Interviewer: The target is a DUF4406 domain-containing protein from Pseudomonadota.

Target sequence: MIHLYISGPMTGLPDFNRPAFHQAAAELRAAGYQVTNPAEKDTPTEAPWIEHMRADVKAMMDCDGVALLDGWSASRGANIEVHLAHGLGLPVHGVFVWRCGLVHLPTQPIMEG

Starting binder: MDIEKMSDKEYIKEQFEIQKEVIKELLEKYKDEDDKTKVFLIISEFLDKSLEYFIENNKDLKDEYIKEVVKENIKTKEEVEKRLN

Predicted structure:
């Protein structure tokens, strides 16, 4: 099962944009993906931004790809996640692209590489 | 502190702290790998691709900050290479 991390703007939006994250998670799960949704963390906490980001990045490193919400390019947090994901070789695409099955991930280890 | 309200300089510093966290996780993941050149190349590729995308997505930053990010990328590779020896 392909495991996706959802990245998108949170800070400065109503309710940290949780409705958009939850909607994307529901759509991707209905499409057959396993989903890590950072908005499902039960820590509405005053913890420093860096601690939230460290946890989020560790979770993203365990995923097979990144699903982007609209508005990510204006978000510094999402931009950090995106360029790290590209550096890690994780496919990065909009939620719509993943949901429609337009992404083909490399076939894993039946063949010597 | 709200990353969207940081100065560009503070934002770049915080981005490097997160990047160091990823490197730490990569070093842990490959701690038992005998081929240290392979580990260095994996981390170097991470740094180079991450830098390429950072520059592409942050074109509004002053040129002096972009030059600083490029220099830090080189410095980080050197530190990783030293650590793997």
């Amino acid at each position: 099962m392909i495991h996706l991390y959802i990245s998108g703007p949170m800070t400065g939006l109503p309710d940290f944009n949780r409705p958009a994250f939850h909607q994307a998670a529901a759509e991707l799960r209905a499409a057959g993906y396993q989903v890590t949704n950072p908005a499902e963390k039960d820590t509405p906490t005053e913890a420093p931004w860096i601690e939230h980001m460290r946890a989020d990045v560790k979770a993203m490193m365990d995923c097979d790809g990144v699903a982007l919400l609209d508005g990510w390019s204006a978000s510094r947090g999402a931009n950090i996640e995106v360029h790290l994901a590209h550096g890690l070789g994780l496919p990065v695409h909009g939620v719509f692209v993943w949901r429609c099955g337009l992404v083909h991930l490399p076939t894993q280890p039946i063949m010597e590489g | 502190m709200d990353i969207e309200k940081m100065s560009d300089k503070e934002y770049i510093k915080e981005q490097f702290e997160i990047q160091k966290e990823v490197i730490k996780e990569l070093l842990e993941k490959y701690k038992d790998e005998d081929d240290k050149t392979k580990v260095f190349l994996i981390i170097s590729e991470f740094l180079d691709k991450s830098l390429e995308y950072f520059i592409e997505n942050n074109k509004d930053l002053k040129d002096e900050y972009i030059k600083e990010v490029v220099k830090e990328n080189i410095k980080t590779k050197e530190e990783v290479e030293k650590r793997l020896n």

All structures and effects here are computed predictions, unconfirmed by experiment.

The first step is Y11F+Q15L+K49R. Binder Tyr11 rests on target Arg76 and Ile80, Gln15 meets target Ile80 and hydrogen-bonds to His83, and Lys49 grazes target His86 and Gly87. What happens?

Designer: Predicted binding is stronger, and this becomes the template for further substitutions. Phe11 and Leu15 keep the packing, Arg49 meets target Gly87 and Gly89, and binder Gln19 takes over the hydrogen bond. Greasier side chains probably suit target Ile80, though no substitution earns individual credit.

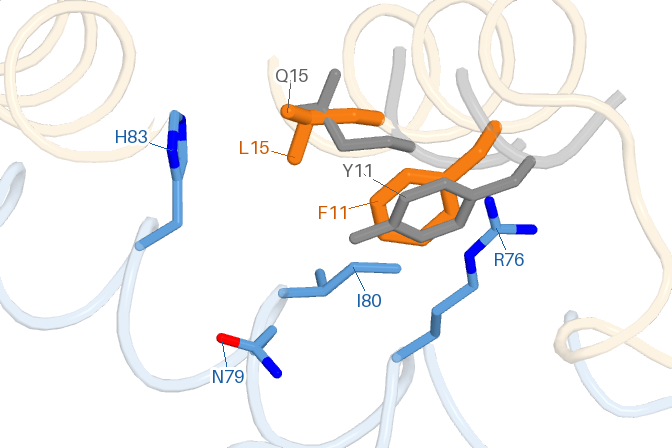
Y11F+Q15L beside target Arg76, Ile80 and His83, with old side chains gray, new ones orange and target residues blue. In every panel, a dashed line is a polar contact in that particular model; the description keeps to bonds found in a majority of the models.

Interviewer: And M6Q+F11Q+F46Y? Met6 touches target Trp49 and Arg76, Phe11 covers target Arg76 and Ile80, and Phe46 lies against target Leu84, Gly87 and Leu88.

Designer: Predicted binding is much weaker. Gln11 and binder Ile3 disengage, Gln6 loses target Trp49, and Tyr46 loses target Leu84. Added polarity likely undermines hydrophobic packing.

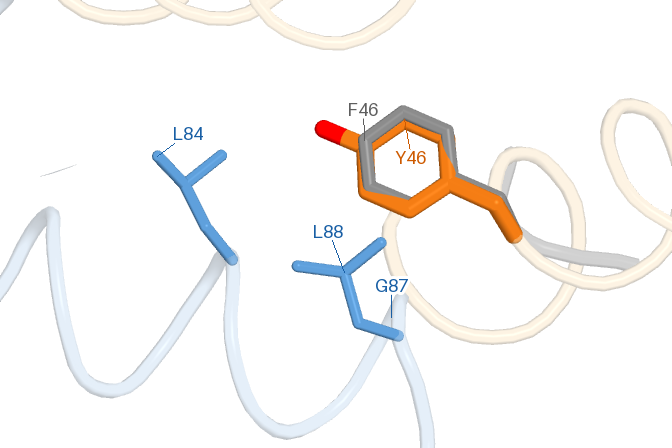
F46Y beside target Leu84, Gly87 and Leu88.

Interviewer: D8A+E21N+F46A changes Phe46 again, plus Asp8 and Glu21, which form salt bridges with target Arg76 and Arg54 respectively.

Designer: That is predicted to diminish binding greatly. All three positions lose steady contact, so lost charge pairing and lost packing may both contribute.

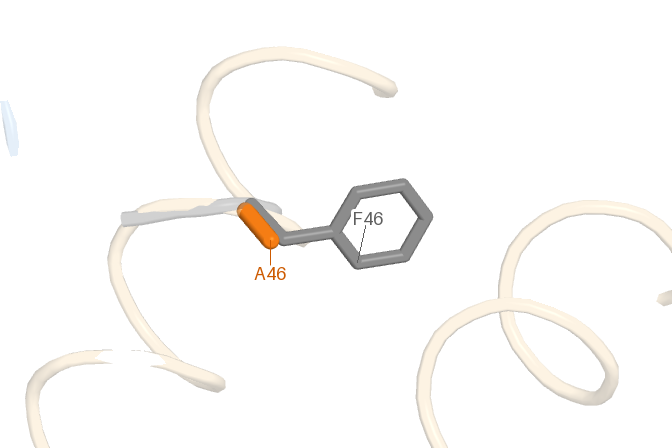
F46A, with the two designs superimposed.

Interviewer: What about I3D+E14I+I18K? All three original residues touch target Trp49, and Ile18 also reaches target Ile50, Met53 and Ile80.

Designer: Predicted binding is far weaker. The binder sits differently, with none of the new residues engaged. Charges at 3 and 18 probably suit this hydrophobic patch poorly.

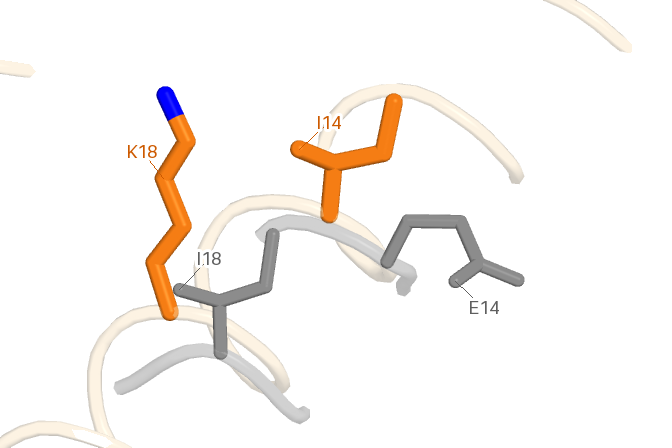
E14I+I18K, with the two designs overlaid.

Interviewer: In E4D+L15F+L26V, Glu4 hydrogen-bonds to target Arg76's backbone, Leu15 contacts target Ile80 and His83, and Leu26 meets target Met61 and Leu88.

Designer: The step is predicted to diminish binding sharply. Asp4 and Val26 only graze the target, perhaps being too short, while Phe15 retains just His83.

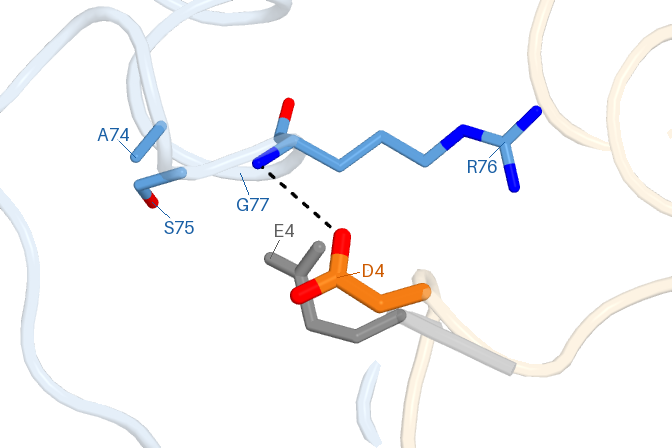
E4D near target Ser75, Arg76 and Gly77.

Interviewer: And E25T+F40Y? Glu25 pairs with target Lys58 and leans on Met61, while binder Phe40 has no steady partner.

Designer: Predicted binding is about unchanged, so the template stays. Thr25 keeps only Met61 and Tyr40 remains unengaged, suggesting this salt bridge is dispensable.

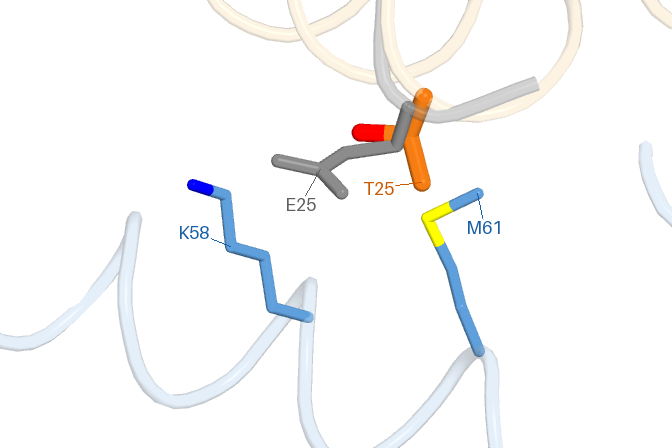
E25T beside target Lys58 and Met61.

Interviewer: Y30F+I42K alters two binder residues without steady target contacts. What follows?

Designer: Predicted binding is similar, and neither is adopted. Phe30 meets target Met111, and Lys42 hydrogen-bonds to the target backbone at Ile110 and Glu112. Contacts with this terminal loop may be worth little.

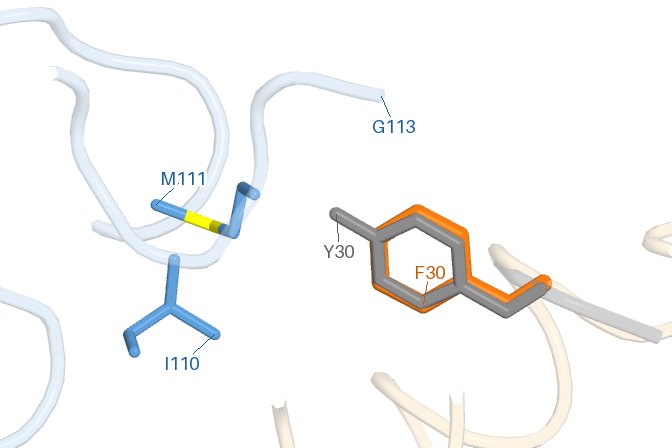
Y30F near target Ile110 and Met111.

Interviewer: What of V22A+F54Y? Val22, in the first helix, sits against target Met61 and Leu84, and Phe54, in the second, against target His83.

Designer: Predicted binding is much weaker. Both replacements merely brush the target. Alanine probably leaves a gap, and tyrosine's hydroxyl may displace the ring, but their effects cannot be separated.

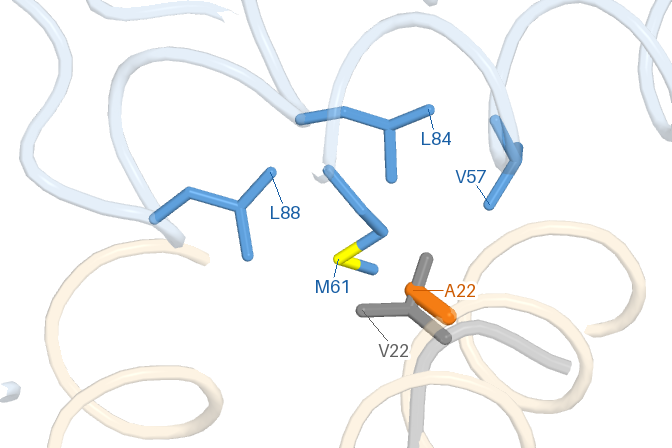
V22A among target Val57, Met61, Leu84 and Leu88.

Interviewer: E21D+Y30F shortens Glu21, the partner of target Arg54, and revisits the unengaged Tyr30.

Designer: This is predicted to boost binding and becomes the template. Asp21 keeps the salt bridge, Phe30 grazes target Glu112, and binder Gln19 gains packing against target Leu84. These small changes don't clearly explain the gain.

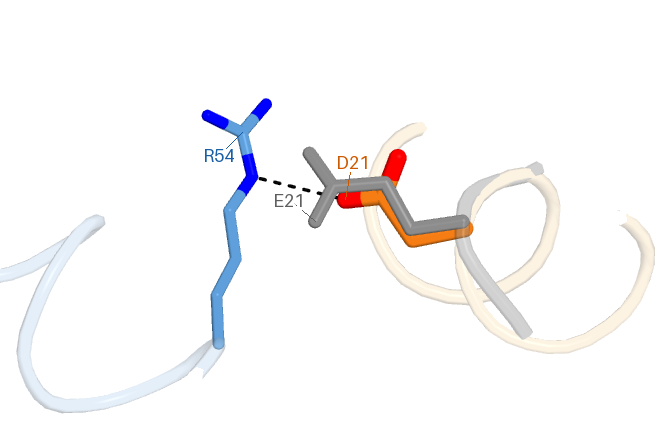
E21D beside target Arg54.

Interviewer: And E45S+E72N? Glu45 skims target Gly87 and Ile110, while Glu72, in the binder's third helix, has no steady contact.

Designer: Predicted binding is far weaker. Ser45 still skims Gly87 and Asn72 stays unengaged, yet binder Ile18 loses target Trp49 and Ile80, and Gln19 loses its hydrogen bond. The effect seems indirect, with no obvious local cause.

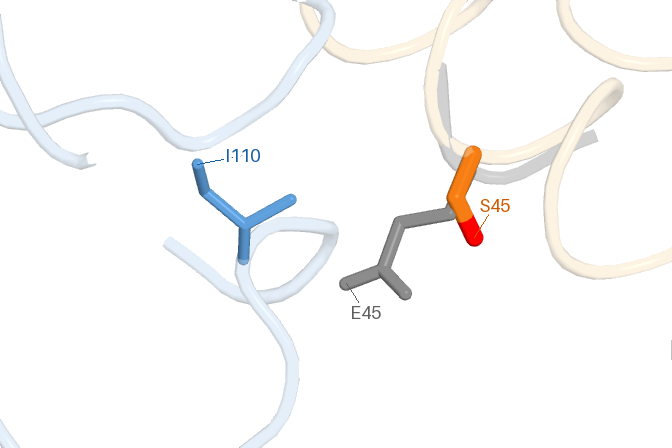
E45S near target Ile110.

Interviewer: I3L+E25Y replaces Ile3, a loop residue against target Trp49 and Arg76, and Glu25, against target Lys58 and Met61.

Designer: Predicted binding holds level, and the template stands. Leu3 keeps its contacts and adds target Ile80, while Tyr25 retains the packing without the salt bridge. That bridge again looks optional.

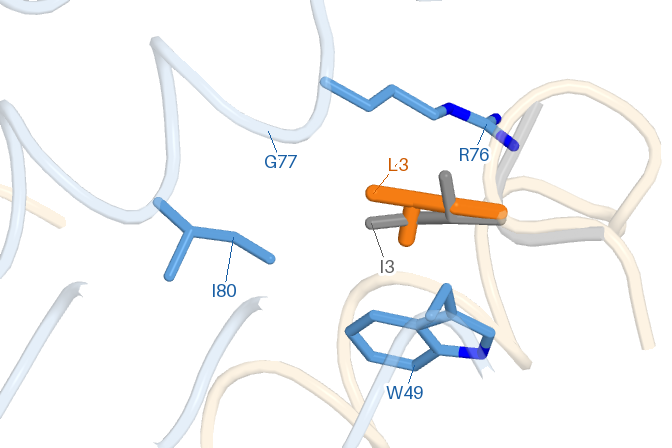
I3L among target Trp49, Arg76 and Ile80.

Interviewer: How about F11I+I18W+V22F? Phe11, Ile18 and Val22 line the first helix, covering a target surface that includes Trp49, Ile80 and Leu84.

Designer: It is predicted to diminish binding severely. No reliable placement emerges, so new contacts cannot be read. Large rings at 18 and 22 may overcrowd the interface.

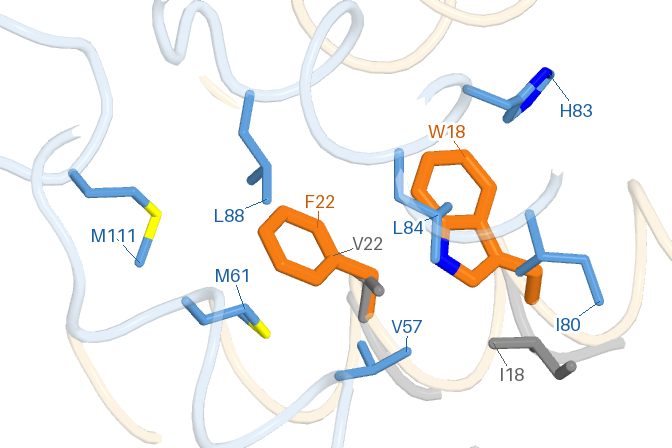
I18W+V22F overlaid on the template's pose, near target Val57, Met61, Ile80 and Leu84.

Interviewer: And E14L+L15I? Glu14 touches target Trp49, and Leu15 touches target Ile80 and His83.

Designer: Predicted binding is essentially the same, leaving the template in place. Leu14 keeps Trp49, Ile15 keeps only His83, and binder Met6 and Ile18 shed some packing. Gains at binder Asp21 and Arg49 may compensate.

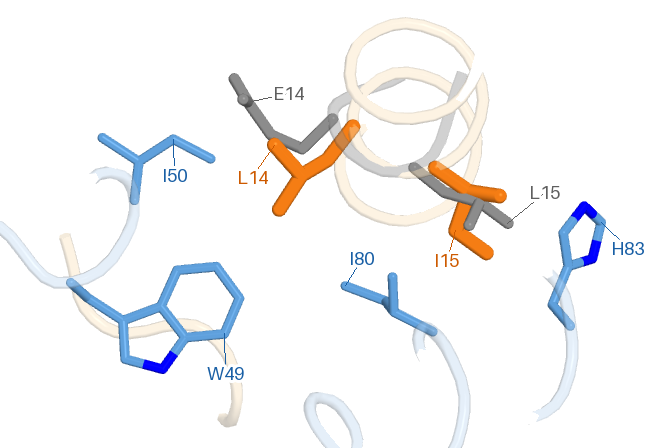
E14L+L15I beside target Trp49, Ile50, Ile80 and His83.

Interviewer: I3P+I18L+D63K changes both isoleucines on target Trp49, along with the unengaged binder Asp63.

Designer: Predicted binding is weaker. Pro3 keeps Trp49 but loses its packing and backbone hydrogen bond with target Arg76. Leu18 trades Trp49 for target Arg54, and Lys63 stays unengaged. Proline's constrained backbone or leucine's different branching could spoil the fit.

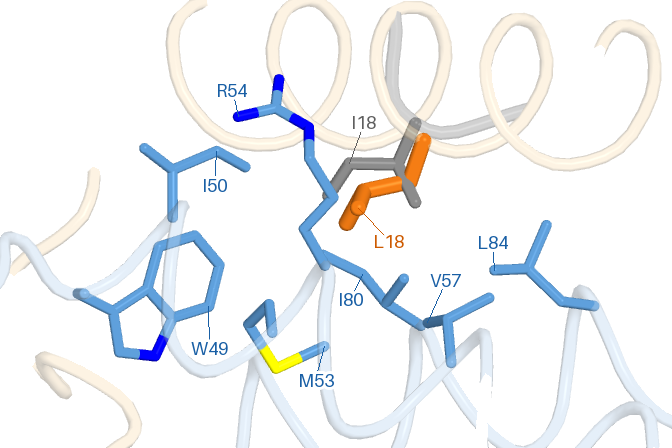
I18L among target Trp49, Ile50, Met53, Arg54 and Ile80.

Interviewer: What about F11E+D21W+R49T? Phe11 covers target Arg76 and Ile80, Asp21 pairs with target Arg54, and Arg49 meets target Gly87.

Designer: Predicted binding is much weaker, with no dependable arrangement of the complex. A charge beside Ile80 and removal of Arg54's partner are plausible causes.

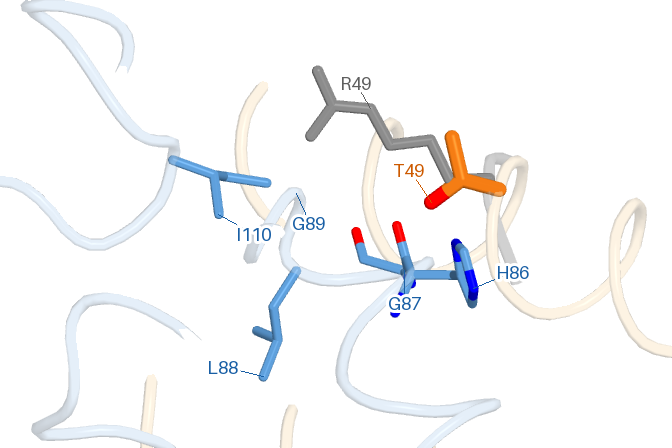
R49T overlaid on the template's pose, near target His86, Gly87 and Gly89.

Interviewer: F11E+Q19N+V22Y alters Phe11 again, with Gln19, on target His83 and Leu84, and Val22, on target Met61 and Leu84.

Designer: This is predicted to diminish binding greatly. The binder shifts, and none of the three holds a steady contact. Charge at 11, shorter reach at 19 and bulk at 22 could each contribute.

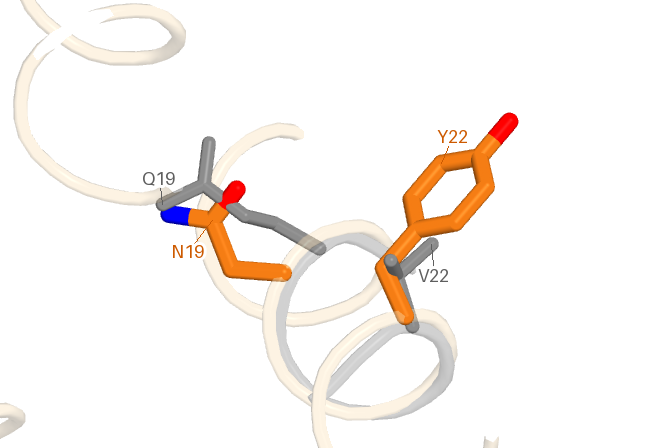
Q19N+V22Y, with the two designs superimposed.

Interviewer: And F46Y+F54D? Phe46 lies across target Leu84, Gly87 and Leu88, and Phe54 against target His83.

Designer: Predicted binding is far weaker. Asp54 hydrogen-bonds to His83, but binder Gln19 and Ser50 lose their contacts with it. Tyr46 again loses Leu84, suggesting its hydroxyl fits this nonpolar spot poorly, though it never appears alone.

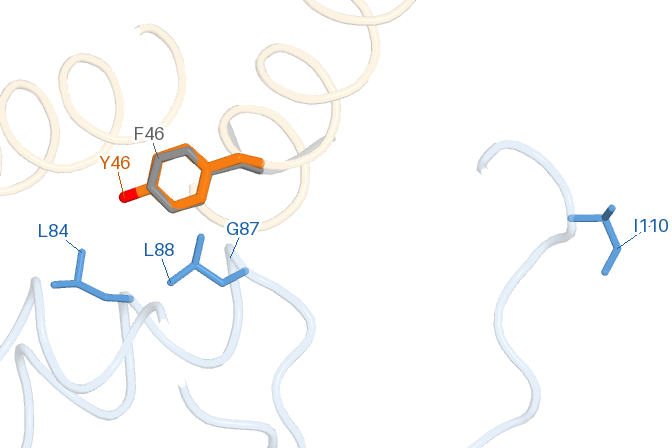
F46Y near target Leu84, Gly87, Leu88 and Ile110.

Interviewer: What of M1I+F54N? Binder Met1 makes a backbone hydrogen bond to target Trp49, and Phe54 rests on target His83.

Designer: Predicted binding is weaker. Both replacements only brush those partners, and binder Gln19 loses its contacts. The phenyl ring may help organize the packing around His83.

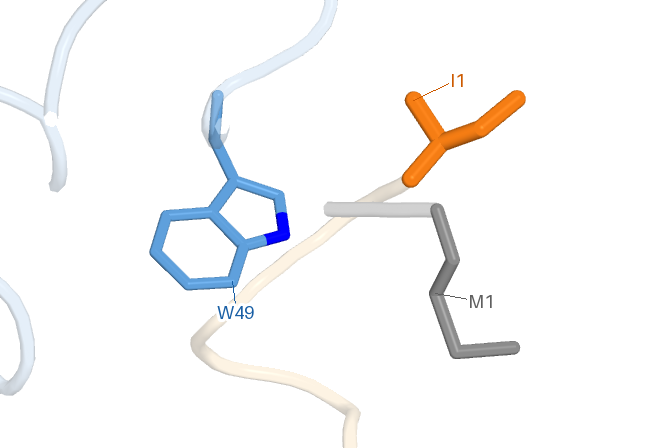
M1I beside target Trp49.

Interviewer: Which design comes out best overall?

Designer: The template carrying Y11F+Q15L+E21D+Y30F+K49R. Its predicted binding is far stronger than the starting binder's, and its interface is modelled with confidence.

Final sequence: MDIEKMSDKEFIKELFEIQKDVIKELLEKFKDEDDKTKVFLIISEFLDRSLEYFIENNKDLKDEYIKEVVKENIKTKEEVEKRLN

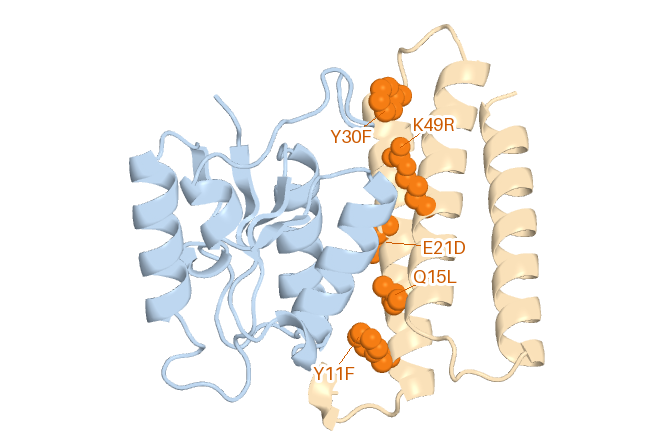
The final complex, with the target pale blue, the binder pale orange and side chains differing from the start as orange spheres.

Interviewer: So what does this target want from a binder?

Designer: The predictions favor a closely fitted hydrophobic face. On the binder's first helix, that means Phe11 and an aliphatic residue at 15 near target Ile80 and His83, Ile18 against target Trp49 and Met53, and Val22 and Leu26 against target Met61. On the second, they favor phenylalanine at 46, over target Leu84 and Leu88, and at 54, beside target His83.

Around that core, they favor isoleucine or leucine at binder position 3, loop hydrogen bonds to target Arg76, Gln19 reaching target His83, and acids at 8 and 21 facing target Arg76 and Arg54. Binder positions 14 and 25 appear tolerant.

The predictions argue against charge in the hydrophobic face, large rings at 18 or 22, shrinking the core side chains, and polar groups at 11, 46 or 54. Because the substitutions come in groups, each of these preferences remains an inference.